Scientist: How does a binder grip a surface where aromatic rings, which favor greasy partners, lie among lysines and arginines, which are costly to bury without a countercharge? That is the problem at this site on an iron chaperone from Enterococcus diestrammenae.

The target sequence is: MAIFAEFLQEKVTDPARQQRLRAIFDRLAKDYPQLVGKIGWRQPLYTDHGTFIIAFKPTKNYLTVSPEVAAMTKFAVAIEEAGYTQITNPFRSGWQQPISYSLLAAIITFNRVEKQG

The starting design, an 88-residue minibinder, is: DDFLSPMAKQLFLNSLSVVVYDIKELGVKDEEIRDLARELKRLIKAADSREALRVLKRLSRAVRRANAEYLRDIDEDIQNILEDVAAQ

In silico complex, binder last:
């Protein structure tokens, strides 16, 4: 994604990690063209009609994924079954762990419906 | 306690959650830092962002007072959060 290219070049210098994030962003752009991506609070995030949907913060040891908080409650079992570590609000994926696109899709769809009513 | 937009509040509380988790994972022995992190966790769960910001500022001072190398990443994260809140 062009909007995240500078962030990736500056903050995610490991080529494998950078490509992993590009793959996530490319997939979300394909599946959810209506989501608006931007940088906020030092991380890529997506909104739908001005409301927060999900953010992705790469760190030294983890990719931290922050869905809107209702999704954390709804999908707690699925997140744990996928092998991700739950922090009080967000969850973390190790850099070597596969990304569950089916889980991401479920989370994003839930957040979009929840926000719409 | 709505000094932050709903999105900013959630990103603030998420960032605080990571700081608290990392302090626990480091096994920090400093009693003041441990107590402040515990209080911060309680405030995150209560979504009390105004009081959480007050406690974060106390935690920042305690971490800087300790001035320990193993806390350097924690200090940086706290300062980034404070900067991001101030930019709201």
């Amino acid at each position: 994604m062009a909007i995240f290219a500078e962030f990736l070049q500056e903050k995610v210098t490991d080529p494998a990690r950078q490509q992993r994030l590009r793959a996530i962003f490319d997939r979300l752009a394909k599946d959810y063209p209506q989501l608006v991506g931007k940088i906020g609070w030092r991380q890529p995030l997506y909104t739908d009609h001005g409301t927060f949907i999900i953010a992705f913060k790469p760190t030294k040891n983890y990719l931290t994924v922050s869905p809107e908080v209702a999704a954390m409650t709804k999908f707690a079992v699925a997140i744990e079954e996928a092998g991700y570590t739950q922090i009080t609000n967000p969850f973390r994926s190790g850099w070597q762990q596969p990304i569950s696109y089916s889980l991401l899709a479920a989370i994003i769809t839930f957040n979009r419906v929840e926000k719409q009513g | 306690d709505d000094f932050l937009s709903p999105m900013a509040k959630q990103l603030f509380l998420n960032s605080l959650s990571v700081v608290v988790y990392d302090i626990k994972e480091l096994g920090v022995k400093d009693e003041e830092i441990r107590d402040l992190a515990r209080e911060l966790k309680r405030l995150i769960k209560a979504a009390d962002s105004r009081e959480a910001l007050r406690v974060l500022k106390r935690l920042s001072r305690a971490v800087r007072r300790a001035n320990a190398e193993y806390l350097r990443d924690i200090d940086e994260d706290i300062q980034n959060i404070l900067e991001d809140v101030a930019a709201q």

Colleague: Target and binder are modeled together, so every structure and binding outcome here is a prediction, not a measurement. At the start, the binder's helix 1 runs from target W41 and F52 across to I87 and R92, while helix 4 meets target W41 and R42.

Scientist: Take V18E in helix 1, where the valine only grazes target T64, I87, P90 and R92. Does this mutant retain less affinity than the starting design?

Colleague: No, it is predicted to hold more, and becomes the current lead. The glutamate forms salt bridges with target K57 and R92 and a hydrogen bond to T64. It probably helps by giving these basic and polar groups a partner, which valine cannot do.

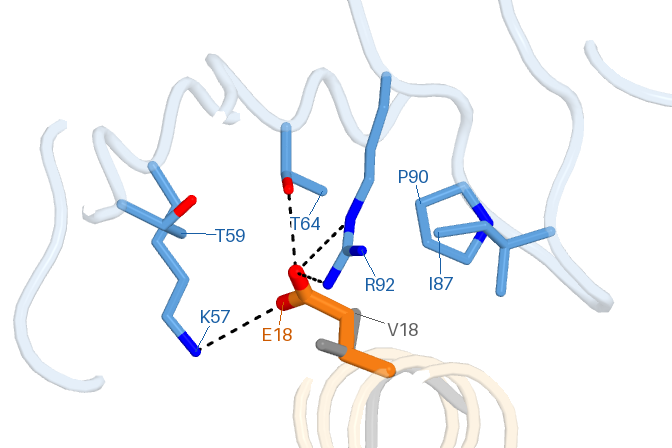
V18E near target K57, T64 and R92, with the old side chain gray, the new one orange and target residues blue. Dashes in these pictures mark polar contacts in a single prediction; the description keeps to bonds found in a majority of the models.

Scientist: In helix 1, M7 rests against target L45 and F52, and A8 against target W41. Could M7L with A8L boost binding?

Colleague: No, the pair is expected to reduce it, so the current lead stays. Binder L7 keeps target F52 but misses L45, L8 still meets target W41, and binder Q10 loses target E68. Branched leucine may lack methionine's reach, or position 8 may prefer something small.

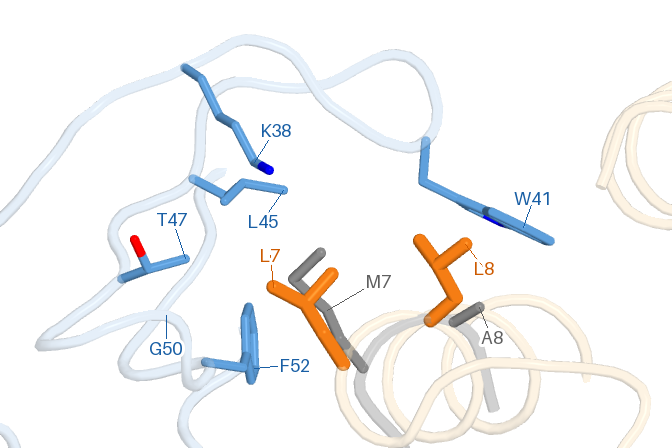
M7L and A8L beside target W41, L45 and F52.

Scientist: Helix 1's F12 touches target W41, and helix 2's I44 brushes target T88 and N89. Helix 4's D84 touches target W41 and forms a salt bridge with R42. Which way does binding move with F12M, I44S and D84L?

Colleague: There is little predicted movement either way, and none is kept. M12 and L84 still touch target W41, while S44 has no lasting contact. L84 lies against target R42 without the salt bridge. New hydrogen bonds, from binder S15 to target W41 and binder N80 to target R42, may compensate.

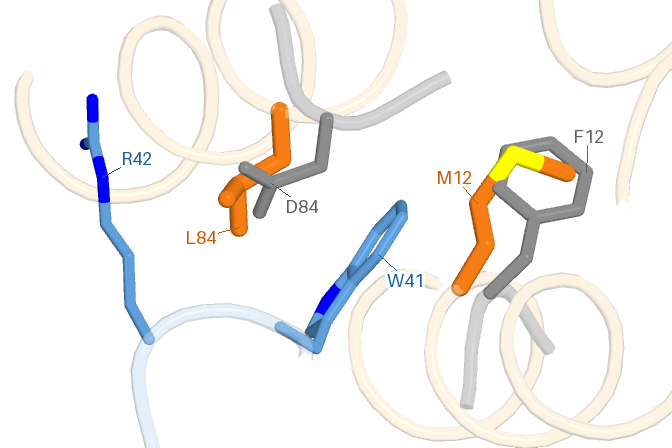
D84L and F12M with target W41 and R42.

Scientist: Binder E18 pairs with target K57 and R92, and helix 4's D73 with target K60. How do E18Y and D73S change binding?

Colleague: They erode predicted binding severely and are dropped. Y18 lies against target K57, T64 and P90 and hydrogen-bonds to S66, while S73 makes no steady contact. The lost salt bridges probably outweigh the ring's contacts, though the cost cannot be divided between the changes.

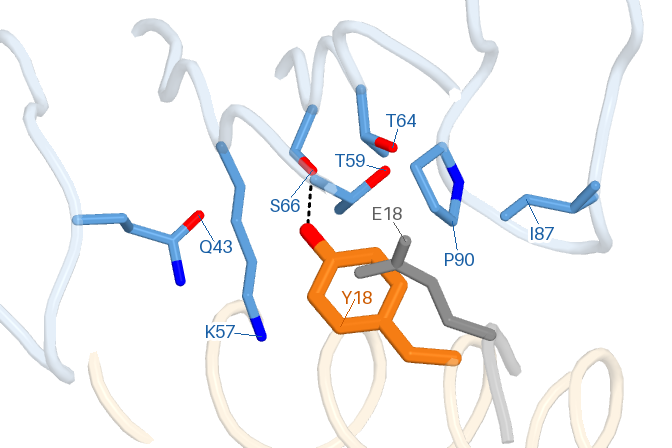
E18Y among target K57, T64, S66 and P90.

Scientist: Helix 1's Y21 leans on target T85 and I87, and helix 4's N80 on target R42. How do Y21L and N80Q affect the thermodynamic favorability of binding?

Colleague: It goes down in the model, so neither is adopted. L21 reaches only target I87, Q80 still meets target R42, and binder L11 loses target F52. Leucine may cover this patch less well than a broad ring, but N80Q could also contribute.

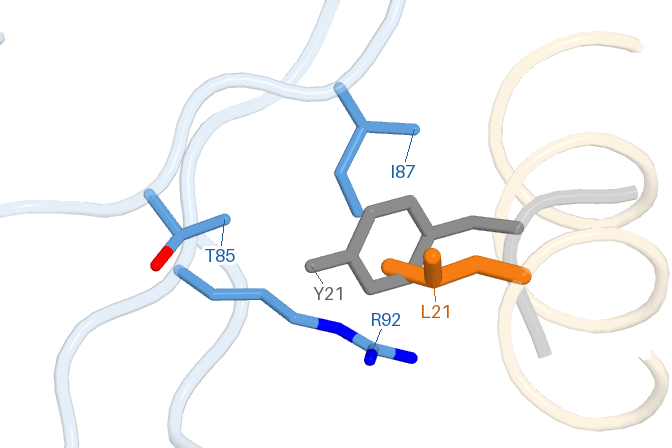
Y21L near target T85, I87 and R92.

Scientist: Helix 1's L11 sits against target W41 and F52, E18 bridges target K57 and R92, and helix 4's E83 pairs with target R42. Do L11A, E18D and E83R leave affinity intact?

Colleague: No, predicted affinity drops sharply, and the current lead stands. D18 keeps the salt bridges, but A11 touches only target W41, and R83 puts a positive charge beside target R42. Lost packing and repulsion are plausible causes, though the shorter acid may matter too.

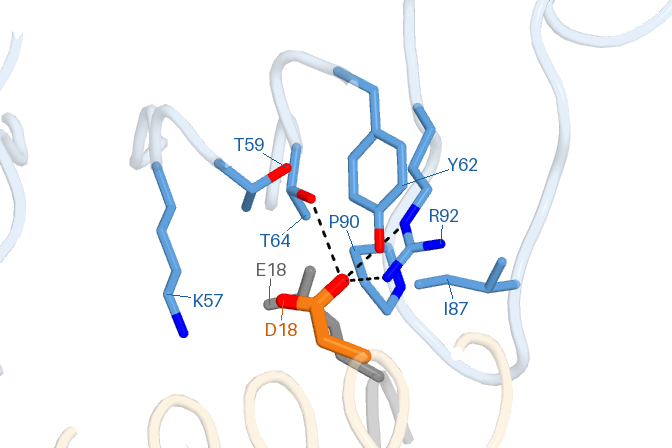
E18D with target K57, T64 and R92.

Scientist: Binder A8 touches target W41, and the binder's own K41, in helix 2, skims target T88. Does the mutant with A8S and K41H retain less affinity than the current lead?

Colleague: No, it is computed to hold more, and both changes carry forward. S8 stays against target W41 and adds a hydrogen bond to it, while binder H41 hydrogen-bonds to target T88. Either new polar contact could account for the gain.

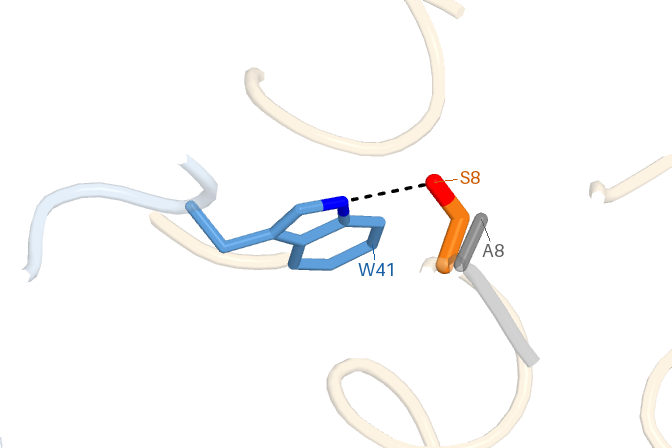
A8S beside target W41.

Scientist: Helix 1's S15 makes only glancing contact with target K57. Could S15L strengthen the binder's hold?

Colleague: No, predicted binding stays about level, so serine remains. The leucine settles against target W41 and K57, but binder M7 loses target L45. The gain and loss may cancel.

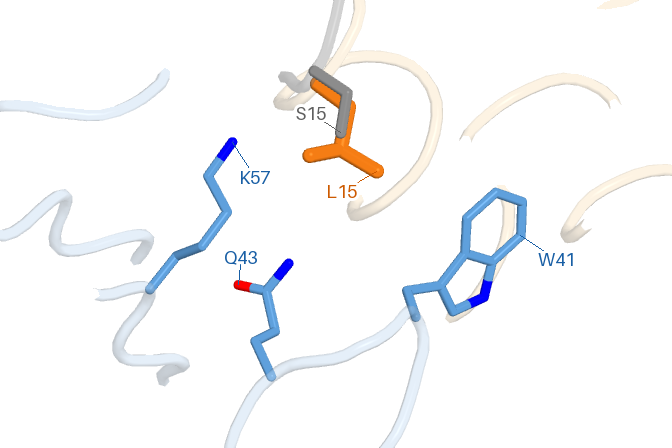
S15L near target W41, Q43 and K57.

Scientist: Helix 1's Q10 contacts target F52, E68 and V69 and hydrogen-bonds to the backbone of P67. Binder E18 has its salt bridges, and I44 grazes target T88 and N89. Where does binding go with Q10D, E18Y and I44T?

Colleague: Steeply downward in the prediction, and the mutant is discarded. D10 sets an acid near target E68, Y18 scarcely reaches target K57, T64 and R92, and T44 has no stable contact. Repulsion probably compounds the loss of charge pairing.

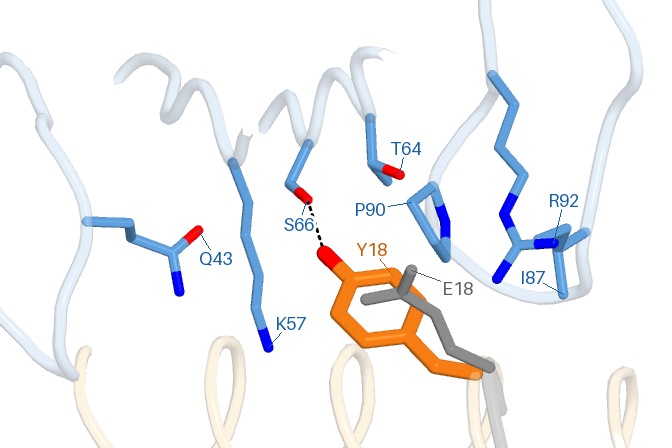
E18Y with target K57, T64 and R92.

Scientist: Binder L11 meets target W41 and F52. A turn along, N14 hydrogen-bonds to target S66 and N89 and touches P90. Briefly, what do L11F and N14A do to binding?

Colleague: They erode it in the model and are not kept. F11 spreads across target W41, Q43, L45, F52 and A55, while A14 retains only target P90. Binder M7 loses target L45, and binder V85 loses target W41. The missing hydrogen bonds may be costly, or the ring may displace its neighbors.

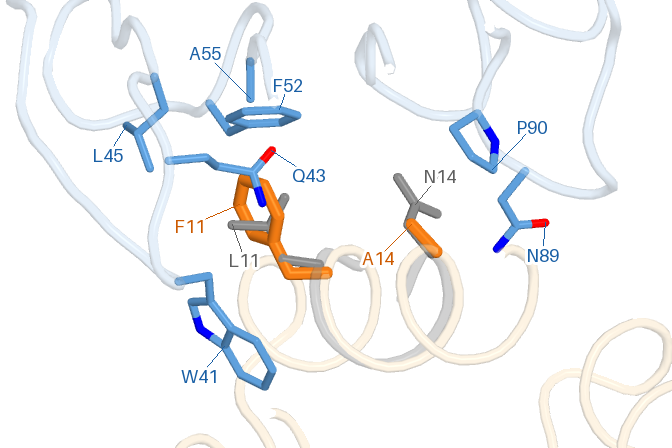
L11F and N14A among target W41, L45, F52, N89 and P90.

Scientist: Consider L11I with E18D, replacing the leucine against target W41 and F52 and the glutamate between target K57 and R92. What happens to the favorability of binding?

Colleague: It is predicted to go down, so the current lead stays. I11 keeps the aromatic partners and D18 the salt bridges. However, binder N14 loses its hydrogen bond to target N89, D22 its bridge to target R92, and M7 its contact with target L45. The shorter acid or the differently branched isoleucine may shift helix 1.

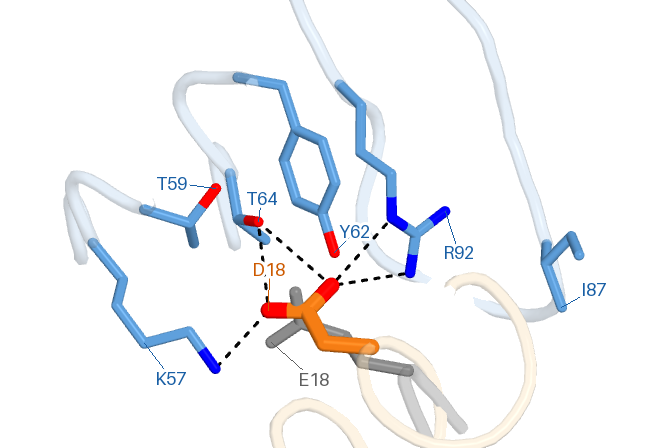
E18D near target K57, Y62, T64 and R92.

Scientist: Helix 1's K24 has no steady contact with the target. Does K24R leave affinity intact?

Colleague: Yes, predicted affinity is essentially intact, and lysine stays. Arginine finds no partner either, and keeping the same charge away from the interface probably alters little.

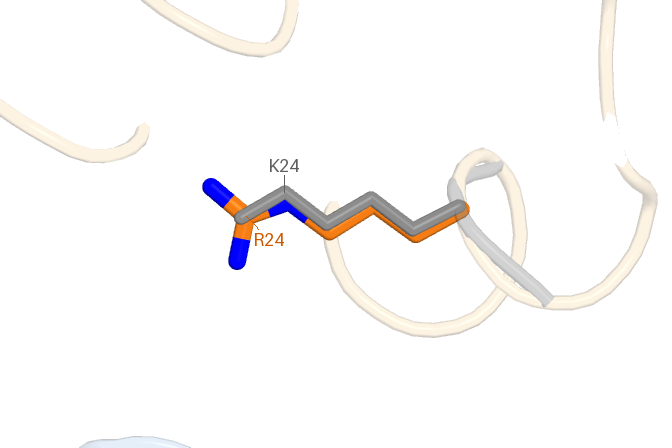
K24R, with no target residue close enough to be drawn.

Scientist: D1 and S5, in the binder's opening loop, and L36, in helix 2, also lack lasting target contacts. Does the mutant with D1S, S5N and L36A retain less affinity than the current lead?

Colleague: No, it is predicted to hold more, and becomes the current lead. None of the new residues engages the target, and binder H41 even loses its hydrogen bond to target T88. The contacts do not explain this gain.

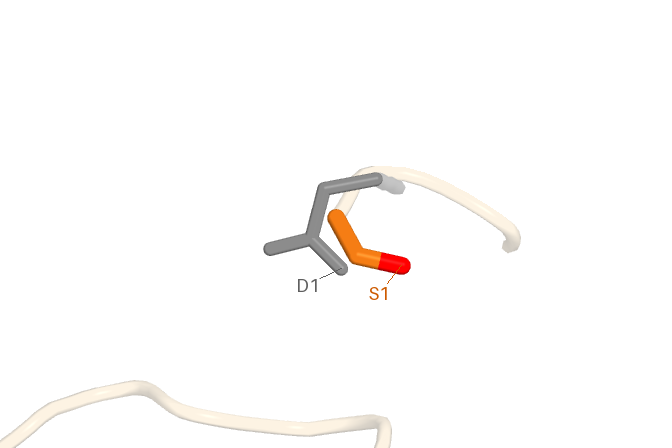
D1S, with no target residue close enough to be drawn.

Scientist: Binder L11 now touches just target W41, while N80 rests on target R42 and binder E83 pairs with that arginine. Could L11F, N80R and E83K boost binding?

Colleague: No, they are expected to reduce it and are left out. F11 again contacts target W41, Q43, L45, F52 and A55, while binder M7 loses target L45 and binder F12 loses target W41. R80 and K83 bring positive charges near target R42. Repulsion, crowding or both may be responsible.

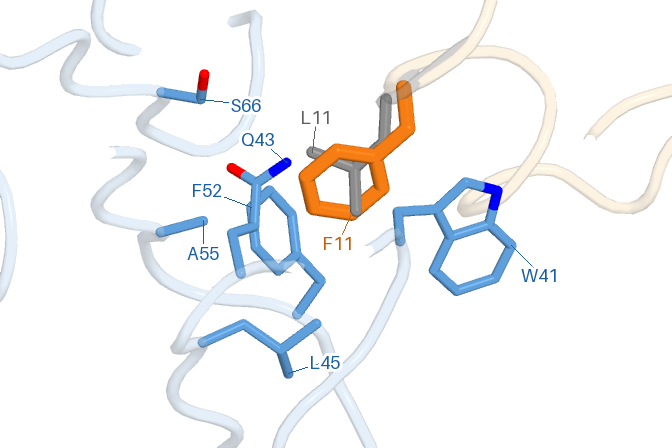
L11F among target W41, Q43, L45, F52 and A55.

Scientist: E18K removes the acid paired with target K57 and R92, and N80Y replaces the asparagine against target R42. In which direction does binding shift?

Colleague: Downward: predicted binding deteriorates greatly, and the current lead holds. K18 touches only target T59, while Y80 stays against target R42. The charge reversal is the likelier cause, since lysine cannot pair with basic residues, but it is not isolated here.

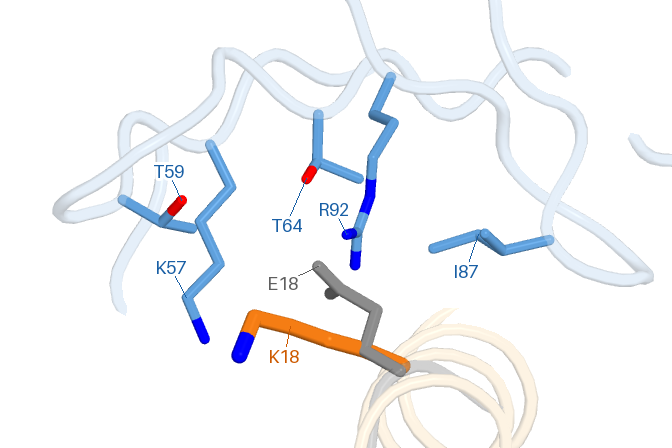
E18K near target K57, T59, T64 and R92.

Scientist: Binder I44 brushes target T88, and helix 4's R72 has no steady target partner. In short, how do I44V and R72K change binding?

Colleague: They leave predicted binding about as it is, and neither is kept. V44 still only skims target T88, and K72 stays unengaged, so these mild changes probably matter little. Hydrogen bonds appear from binder S15 to target K57 and binder H41 to target T88, without evident benefit.

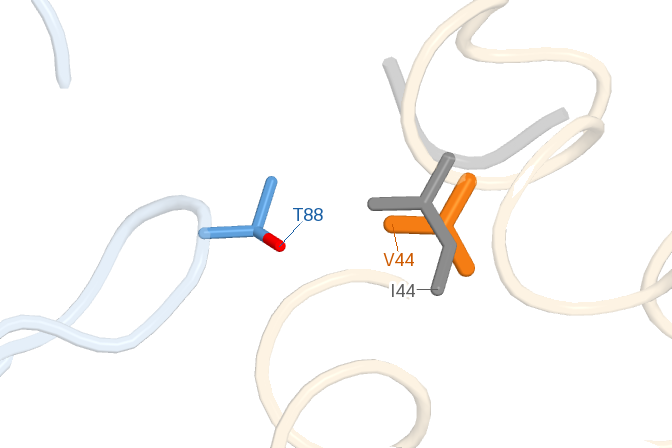
I44V beside target T88.

Scientist: Which design comes out best overall?

Colleague: The one carrying D1S, S5N, A8S, V18E, L36A and K41H. It is predicted to bind far better than the start, and its interface is modeled with confidence.

Its sequence is: SDFLNPMSKQLFLNSLSEVVYDIKELGVKDEEIRDAARELHRLIKAADSREALRVLKRLSRAVRRANAEYLRDIDEDIQNILEDVAAQ

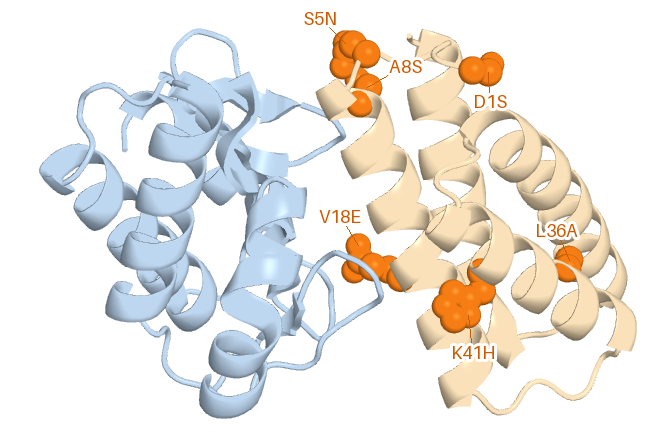
The whole final complex, with the target pale blue, the binder pale orange and side chains that differ from the start as orange spheres.

Scientist: So what does this target want from a binder?

Colleague: The predictions most clearly favor glutamate at binder position 18, reaching target K57, R92 and T64. It is the only gain traced to a single change. Mutants with tyrosine, lysine or even aspartate there fare worse, although each also carries other changes.

Around target W41, L45 and F52, they favor methionine at binder position 7, a small residue such as serine at 8, and leucine at 11. Further along helix 1, they favor keeping the amides of Q10 and N14 for hydrogen bonding, and the ring of Y21 against target I87. These preferences come from combined changes, so they are less certain.

The best design also keeps binder acids opposite target bases: D22 with R92, D73 with K60, and E83 and D84 with R42, though the D84 bridge appears replaceable. The predictions argue against positive charge near target R42, K57 or R92, an acid beside target E68, and extra bulk that gains contacts at the expense of its neighbors.